# Designing a minibinder against a bacterial PsbP C-terminal domain-containing protein

The site on this bacterial PsbP C-terminal domain-containing protein posed a problem of mixed chemistry. Its helices, strands and loops set hydrophobic side chains beside charged groups and exposed backbone. A binder had to cover the greasy surfaces without leaving polar groups buried and unpaired.

Target sequence: MIFRLLLPILLAGCVSLPRSFHALHYRNQTVFLDRHHSYKVGPLSEGWQMQANKNPGILFKHKDYHATIATEALCGAAFEDLSLDLLTEHLLVGLKNIKKSKTETWQLSGREALYTLAQAELDGVAVQLNIVVLKKNECQFDFLATSFPQFGREVSNDFENFVKGFDY

Starting binder, 78 residues: MQEEFYIEKNGKKYRVLVREIKDKSNDKLYLLVQFREEGDDDESFLVTFEVDEDGELKISAERRYGFPLDTFIDFLRQ

A model of the two together, with the target as the first chain:
Amino acid sequence: MIFRLLLPILLAGCVSLPRSFHALHYRNQTVFLDRHHSYKVGPLSEGWQMQANKNPGILFKHKDYHATIATEALCGAAFEDLSLDLLTEHLLVGLKNIKKSKTETWQLSGREALYTLAQAELDGVAVQLNIVVLKKNECQFDFLATSFPQFGREVSNDFENFVKGFDY
Amino acid sequence: MQEEFYIEKNGKKYRVLVREIKDKSNDKLYLLVQFREEGDDDESFLVTFEVDEDGELKISAERRYGFPLDTFIDFLRQ
């Protein structure tokens, strides 16, 4: 157990650390990391619209389900050689009452990937999350869908098609 | 377990979320710490600490983080 009184003081130093991230670009089922590196993703059904994303990842919102699908790659200096379980937990920070209803190992582009289906609360609202993480060639690849539970099946199907087209 | 608190640095206020996780693959204890600047949702980042047996923290990873949960939260609030 970490001492709670000292943690805020210790963590205040971390907000001064410089951050440098490459913006990703998306075109025609391809995410470009830079001029020489890109990865493929699967198709998205009608209704998914790419959003102007202030963050480095690529983000889609569904016009009818109000759900999101996103992907990001962290390579080289940003690559974190941690377990897939821990990398999945990174994507769950900020959620409450997390219950993982499914965890599966997938094979994507010749590498092990970890699929997690979870239910949780986000600001008091019940949500479903679909997560896939994998590592290849000193890159971490994240895929995340967030949806209302009533559209969970439809979003899961679309998310899985998107992720299963991964190739790097 | 997840803790929430606020810190201030250089006139900026940050919402801090801390989650303690034991990684089953290596039996090590980690703190996953997300920093989100209040008043501007464009800047968040995650710092991962490994906790050693003496309770001391070692930075294991850092990354800029404003990935889709923040964007989904914004949709919920509209």

All structures and effects on binding were computed, and none was measured. Each trial mutated the best design so far, called the parent, and was compared with it. Mutated residues always belong to the binder.

## 1. E62→N/R77→G

In the starting binder, E62 grazed target L17, and R77 formed a salt bridge with target D123. Predicted binding was essentially unchanged, so the parent stayed. N62 settled against target L17, while G77 had no stable contact. The salt bridge may have been dispensable, or its loss offset.

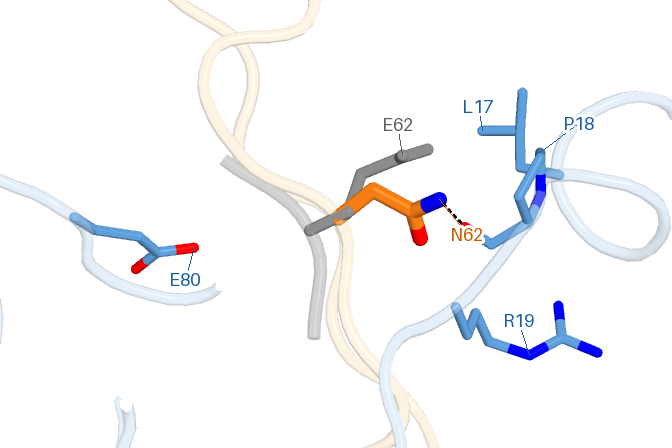
E62→N near target L17, P18, R19 and E80, with the old side chain gray, the new one orange and target residues blue. In every panel, a dashed line is a polar contact in that particular model; the text goes by what most predictions agree on, which may be fewer bonds.

## 2. E20→Q/F45→L

On the binder's strands, E20 had no lasting contact and F45 lay against target C14, V15 and R19. The variant ranked about level with the parent and was not kept. Q20 found no partner, and L45 only brushed target C14. New contacts from binder Y65 and T71 may have compensated for the lost ring.

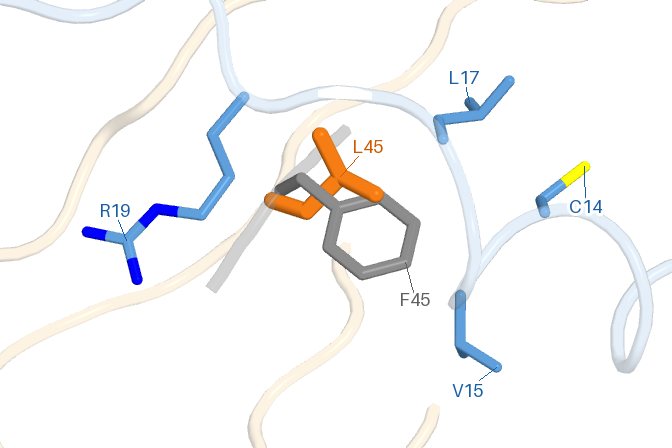
F45→L beside target C14, V15, L17 and R19.

## 3. E20→Y/I73→M

E20 was again the unengaged strand residue, while I73, in the binder's helix, touched target L122. The predicted effect was neutral, and the parent remained. Y20 reached target F3 and M73 skimmed target V125, possibly trading one hydrophobic contact for another.

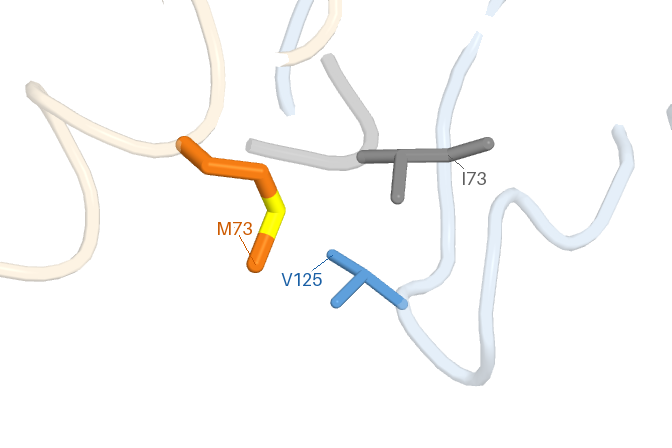
I73→M near target V125, with the old binder overlaid on the new pose.

## 4. L32→P/R63→S

In strand 3, L32 rested on target helix residues L86, E89 and H90. In strand 5, R63 touched target L74 and formed a salt bridge with target D142. Predicted binding was much stronger, and this variant became the parent.

P32 met target V93, and S63 hydrogen-bonded to target H90 and D142. Binder R15 also gained a salt bridge with target D123. A small hydroxyl may have fitted between histidine and aspartate better than a long arginine, though neither mutation was tested alone.

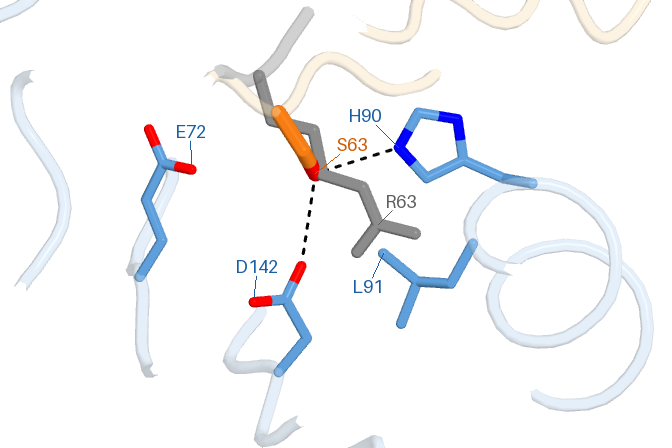
R63→S among target E72, H90, L91 and D142, with the old binder overlaid on the new pose.

## 5. L17→F/L46→H/E62→L

Binder L17 touched target G94, and L46 lay against target L91 and V93. E62 contacted target F21 and formed a salt bridge with target R19. Computed binding went up, and all three mutations were carried forward.

F17 stayed on target G94, and L62 kept only target F21. H46 preserved leucine's contacts and added a hydrogen bond to the backbone of target H90, while binder Q2 and R36 gained bonds to the target backbone at L95 and G94, respectively. Pairing these backbone groups plausibly helped, but the credit could not be divided.

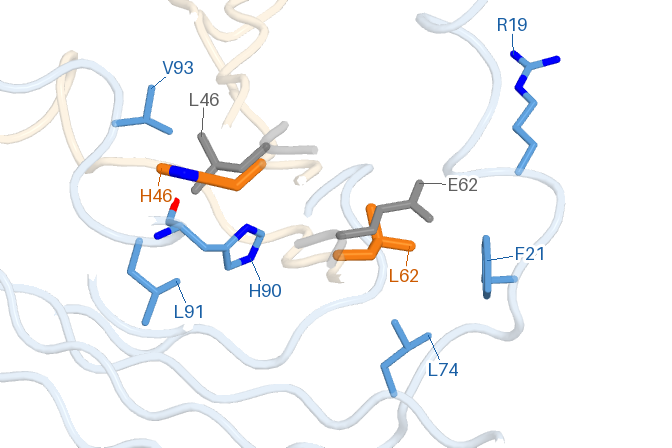
E62→L and L46→H with target R19, F21, L74, H90, L91 and V93.

## 6. Q2→W/S44→Q/Y65→S

All three positions lay in binder loops. Q2 hydrogen-bonded to the backbone of target G94 and L95, and the backbone of S44 bonded to target N55. Y65 covered target A70, T71, E72 and L144 and bonded to target D142. The variant ranked far lower and was discarded. It could not be placed reliably on the target, so its contacts were unknown. Removing the broad tyrosine ring was one plausible cause.

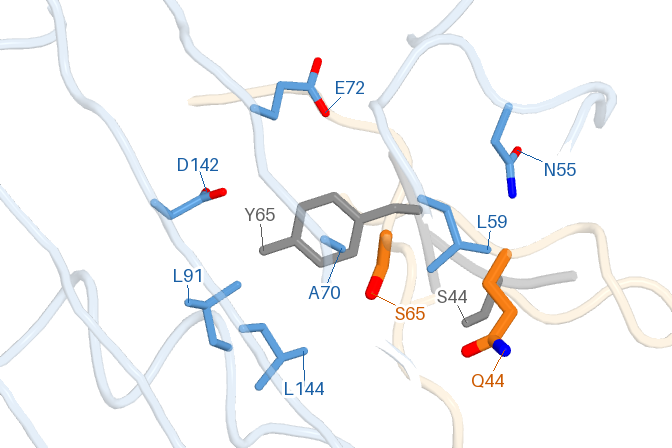
Y65→S and S44→Q overlaid on the earlier design's pose, near target N55, A70, E72, D142 and L144.

## 7. K9→L/F17→Y

On the first two strands, K9 leaned on target V15 and F17 on target G94. The variant was predicted to bind more weakly, and the parent stayed. L9 made no stable contact, Y17 still touched target G94, and binder F5 lost target L11. Looser packing along that target helix may have contributed, although the added hydroxyl could not be ruled out.

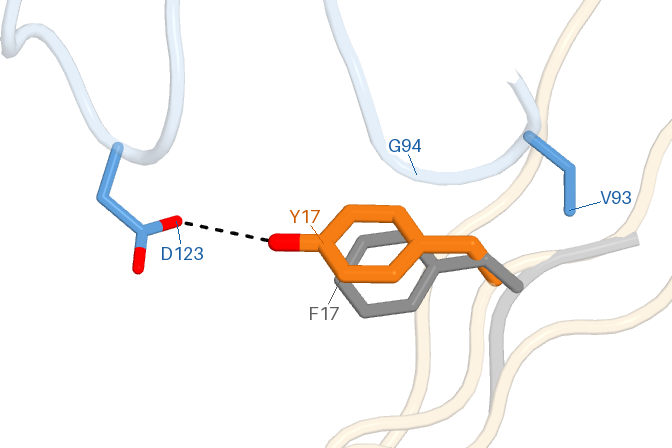
F17→Y near target V93, G94 and D123.

## 8. D42→E/F75→Y

Loop residue D42 had no persistent contact, while helix residue F75 sat against target H66 and F148. The predicted effect was positive, making this the new parent. E42 touched target N53 and bonded through its backbone to target N55. Y75 kept the ring contacts and added a hydrogen bond to target Q150. Both mutations extended a side chain while retaining its character, and either could have supplied the gain.

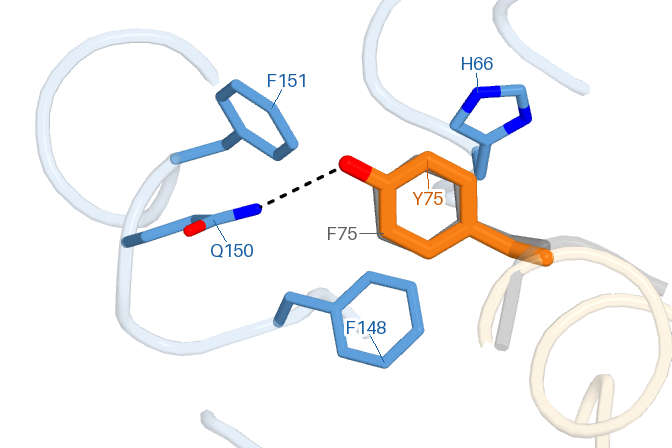
F75→Y beside target H66, F148, Q150 and F151.

## 9. E3→F/R15→S

Both strand residues formed salt bridges, E3 with target R4 and R15 with target D123. Computed binding went down sharply, and the mutations were dropped. The new phenylalanine lay against target R4, but S15 had no lasting partner. Ring contact was probably a poor substitute for the lost charge pairing.

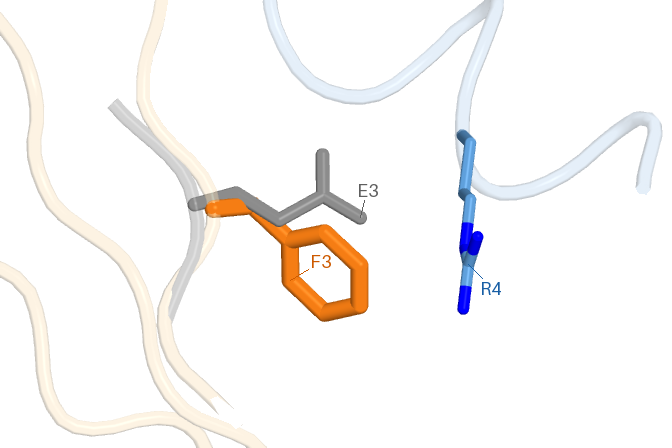
E3→F next to target R4.

## 10. A61→K/Y65→V

A61, in strand 5, touched target H90. Y65 spread over target A70, T71, L91 and L144 and bonded to target D142. Predicted binding was far weaker, so the parent stood. The new lysine reached target L74, L87, H90 and Q140 and formed a salt bridge with target D142, whereas V65 touched only target E72. As in trial 6, losing tyrosine may have been costly, though lysine could also have crowded its site.

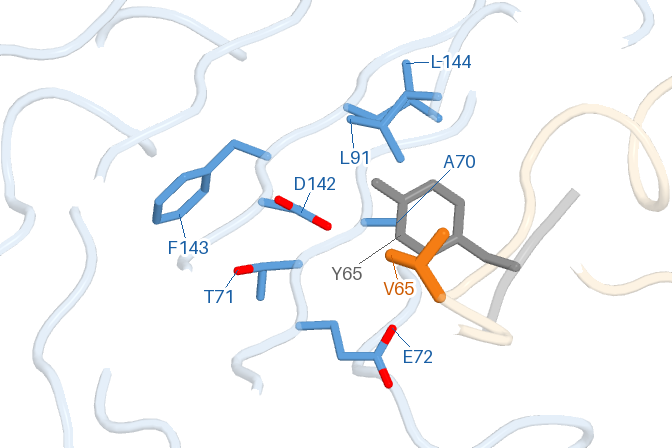
Y65→V among target A70, T71, E72, L91, D142 and L144.

## 11. Q2→S/F17→Q

Q2 and F17 both touched target G94, with Q2 bonding to the target backbone there and at L95. This pair ranked much lower and was set aside. Q17 kept its contact, but S2 had none, and binder R36 lost its bond to target G94. Serine was probably too short to reach the loop, although its effect was not isolated.

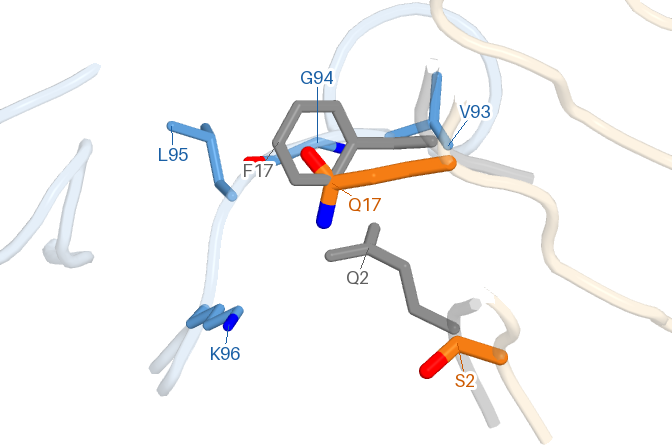
Q2→S and F17→Q along target V93, G94, L95 and K96.

## 12. Q2→L/Y75→H

Q2 held the backbone of target G94 and L95, while Y75 met target H66, F148 and Q150. The predicted effect was strongly negative, and neither mutation was kept. L2 touched target K96, but its side chain could not hydrogen-bond. H75 retained the ring contacts and bonded to target H66 instead of Q150. Either change in polar pairing could have accounted for the drop.

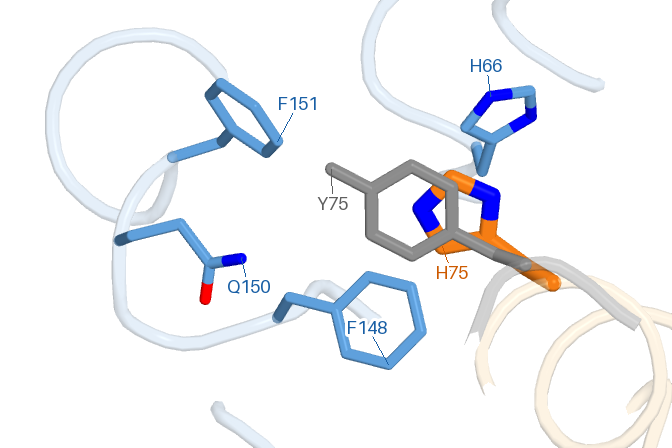
Y75→H beside target H66, F148, Q150 and F151.

## 13. S63→R/R64→E

S63 bonded to target H90 and D142. In the adjoining loop, R64 bonded to the backbone of target P18, F21 and H22 and formed a salt bridge with target E72. The variant was predicted to bind far more weakly and was rejected.

R63 formed salt bridges with target E72 and D142, and E64 with target R19, but the backbone bonds disappeared. The new charge pairs apparently could not replace that network, whose hydrogen bonds a glutamate side chain cannot donate. Restoring arginine at 63 may also have undone part of trial 4.

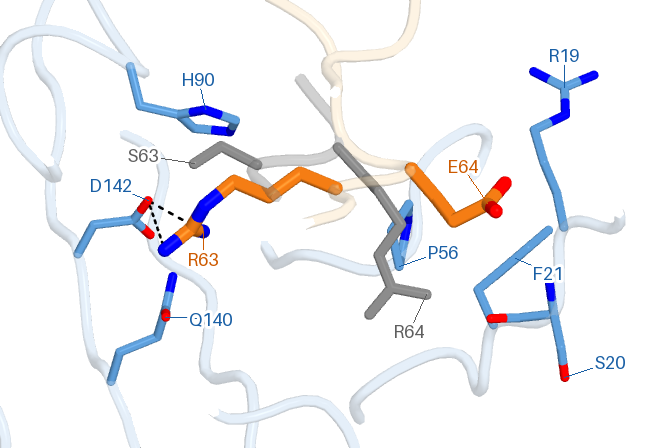
R64→E and S63→R with target R19, F21, P56, H90 and D142.

## 14. E3→D/Q34→R/D40→F

E3 and loop residue D40 formed salt bridges with target R4 and K54, respectively, and Q34 touched target V93 from strand 3. Computed binding went down steeply, leaving the parent in place. D3 kept its bridge and R34 added a bond to the backbone of target V93, but F40 found no partner. Binder E43 also lost its bridge to target R19, suggesting that the acidic loop had loosened.

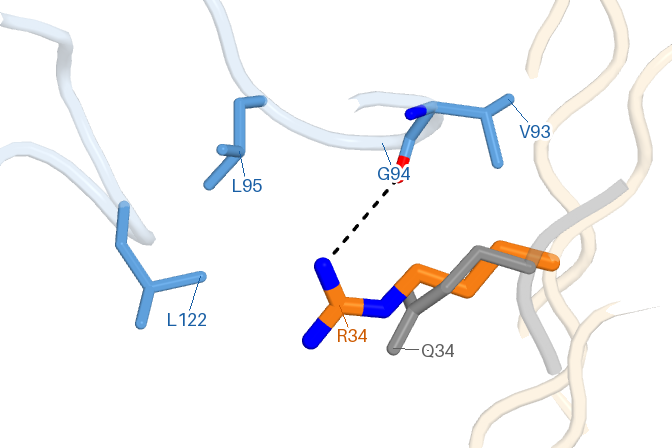
Q34→R near target V93, G94, L95 and L122.

## 15. F5→E/F17→L/E43→V

F5 lay on target P8 and L11, and F17 on target G94. E43 paired with target R19 and touched target K54. The result ranked far below the parent and was not retained. L17 of the binder still met target G94, but E5 and V43 lacked stable contacts. Placing a charge by a greasy helix and removing one near basic residues were both likely mismatches.

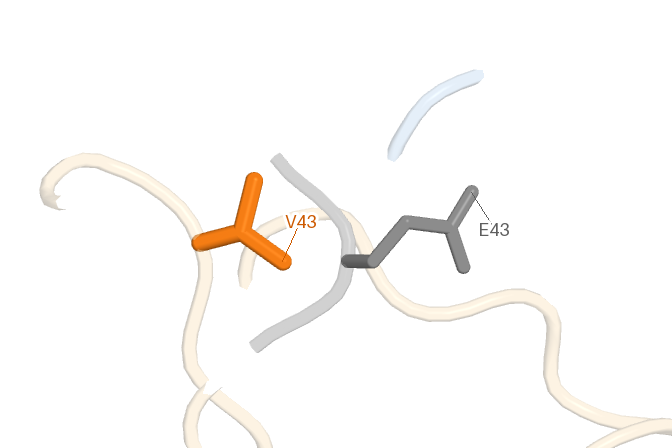
E43→V with the old binder overlaid on the new pose and no target residue close enough to draw.

## 16. L31→K/V47→D/L57→N

Across the binder's sheet, L31 touched target F3, V47 grazed target L17 and H90, and L57 met target L10. Predicted binding was much weaker, and the parent stayed. No dependable model of the complex emerged, so contacts could not explain the result. Burying polar side chains against a largely hydrophobic surface would probably have been unfavorable.

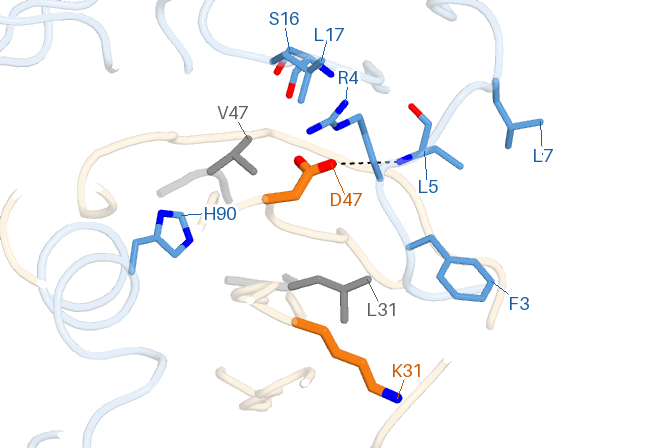
V47→D and L31→K with target F3, R4, L7, L17 and H90.

## 17. Q2→E/K9→I

Q2 bonded to the backbone of target G94 and L95, and K9 rested on target V15. A large negative effect was predicted, and the pair was dropped. I9 touched target A12 and V15, while E2 had no lasting contact. Glutamate has glutamine's length but lacks its amide donor, which may have mattered. Every replacement of Q2 accompanied a steep drop, though always alongside other mutations.

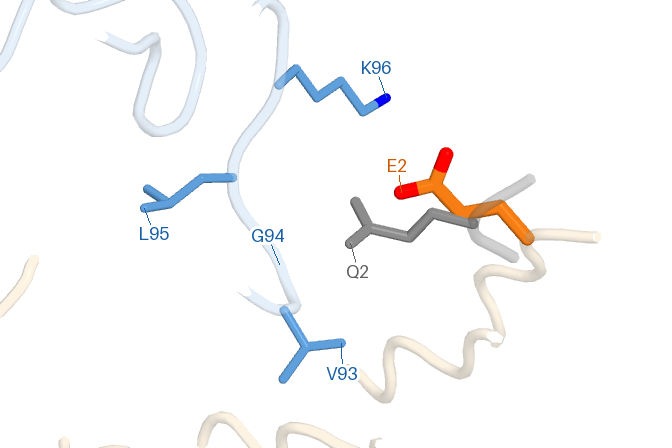
Q2→E near target V93, G94, L95 and K96.

## 18. L62→I/Y75→L

L62 touched target F21, while Y75 lay against target H66 and F148 and bonded to target Q150. Computed binding went down by a wide margin, so the parent was retained. I62 added target L74, and L75 kept target H66 and F148 without the Q150 bond. Together with trials 8 and 12, this suggested a preference for tyrosine, although isoleucine's different branching may also have contributed.

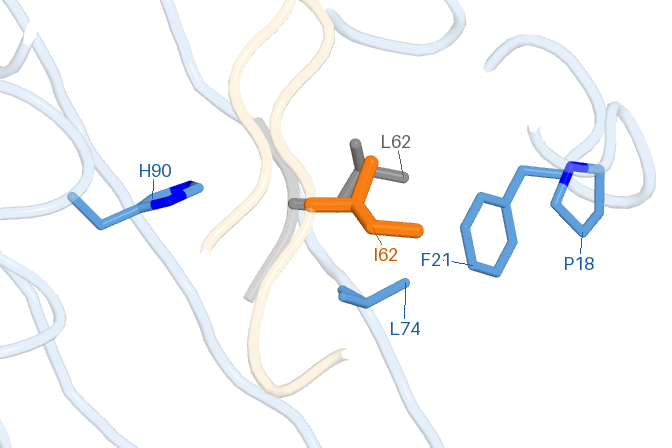
L62→I among target P18, F21, L74 and H90.

## The best design and what the predictions favored

The design from trial 8 was the overall best. It carried L17→F/L32→P/D42→E/L46→H/E62→L/R63→S/F75→Y, ranked far higher than the start and had a confidently modelled interface.

Final sequence: MQEEFYIEKNGKKYRVFVREIKDKSNDKLYLPVQFREEGDDEESFHVTFEVDEDGELKISALSRYGFPLDTFIDYLRQ

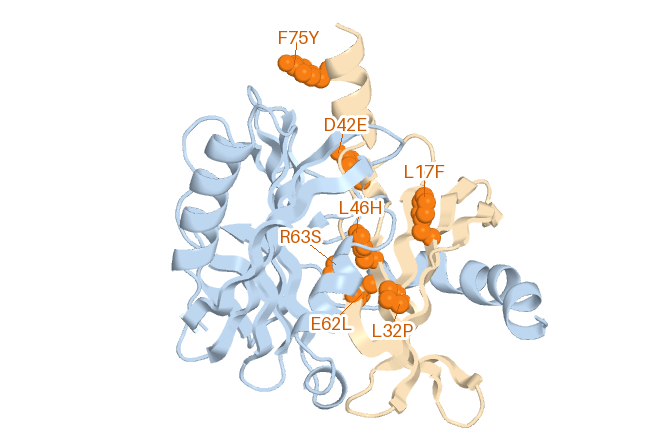
The final complex, with the target pale blue, the binder pale orange and side chains that differ from the start as orange spheres.

Because every trial combined mutations, preferences at single positions remained inferences. The predictions favored a hydrophobic binder face, including F5, L31 and L57, against the target's N-terminal helical region. They also favored tyrosines at binder positions 65 and 75, where the rings covered surface and the hydroxyls could reach target D142 and Q150. Hydrogen-bond donors suited the exposed target backbone, as with binder Q2, H46 and R64, and the small S63 suited the space by target H90 and D142. Binder acids E3, D40 and E43 complemented target R4, K54 and R19, while binder R15 paired with target D123.

The predictions disfavored charges on the hydrophobic face, smaller replacements for the tyrosines, and the loss of backbone bonds or those charge pairs. Added contacts alone were a poor guide, since variants with new salt bridges from binder positions 61 or 63 ranked far lower when an established neighboring interaction was removed with them.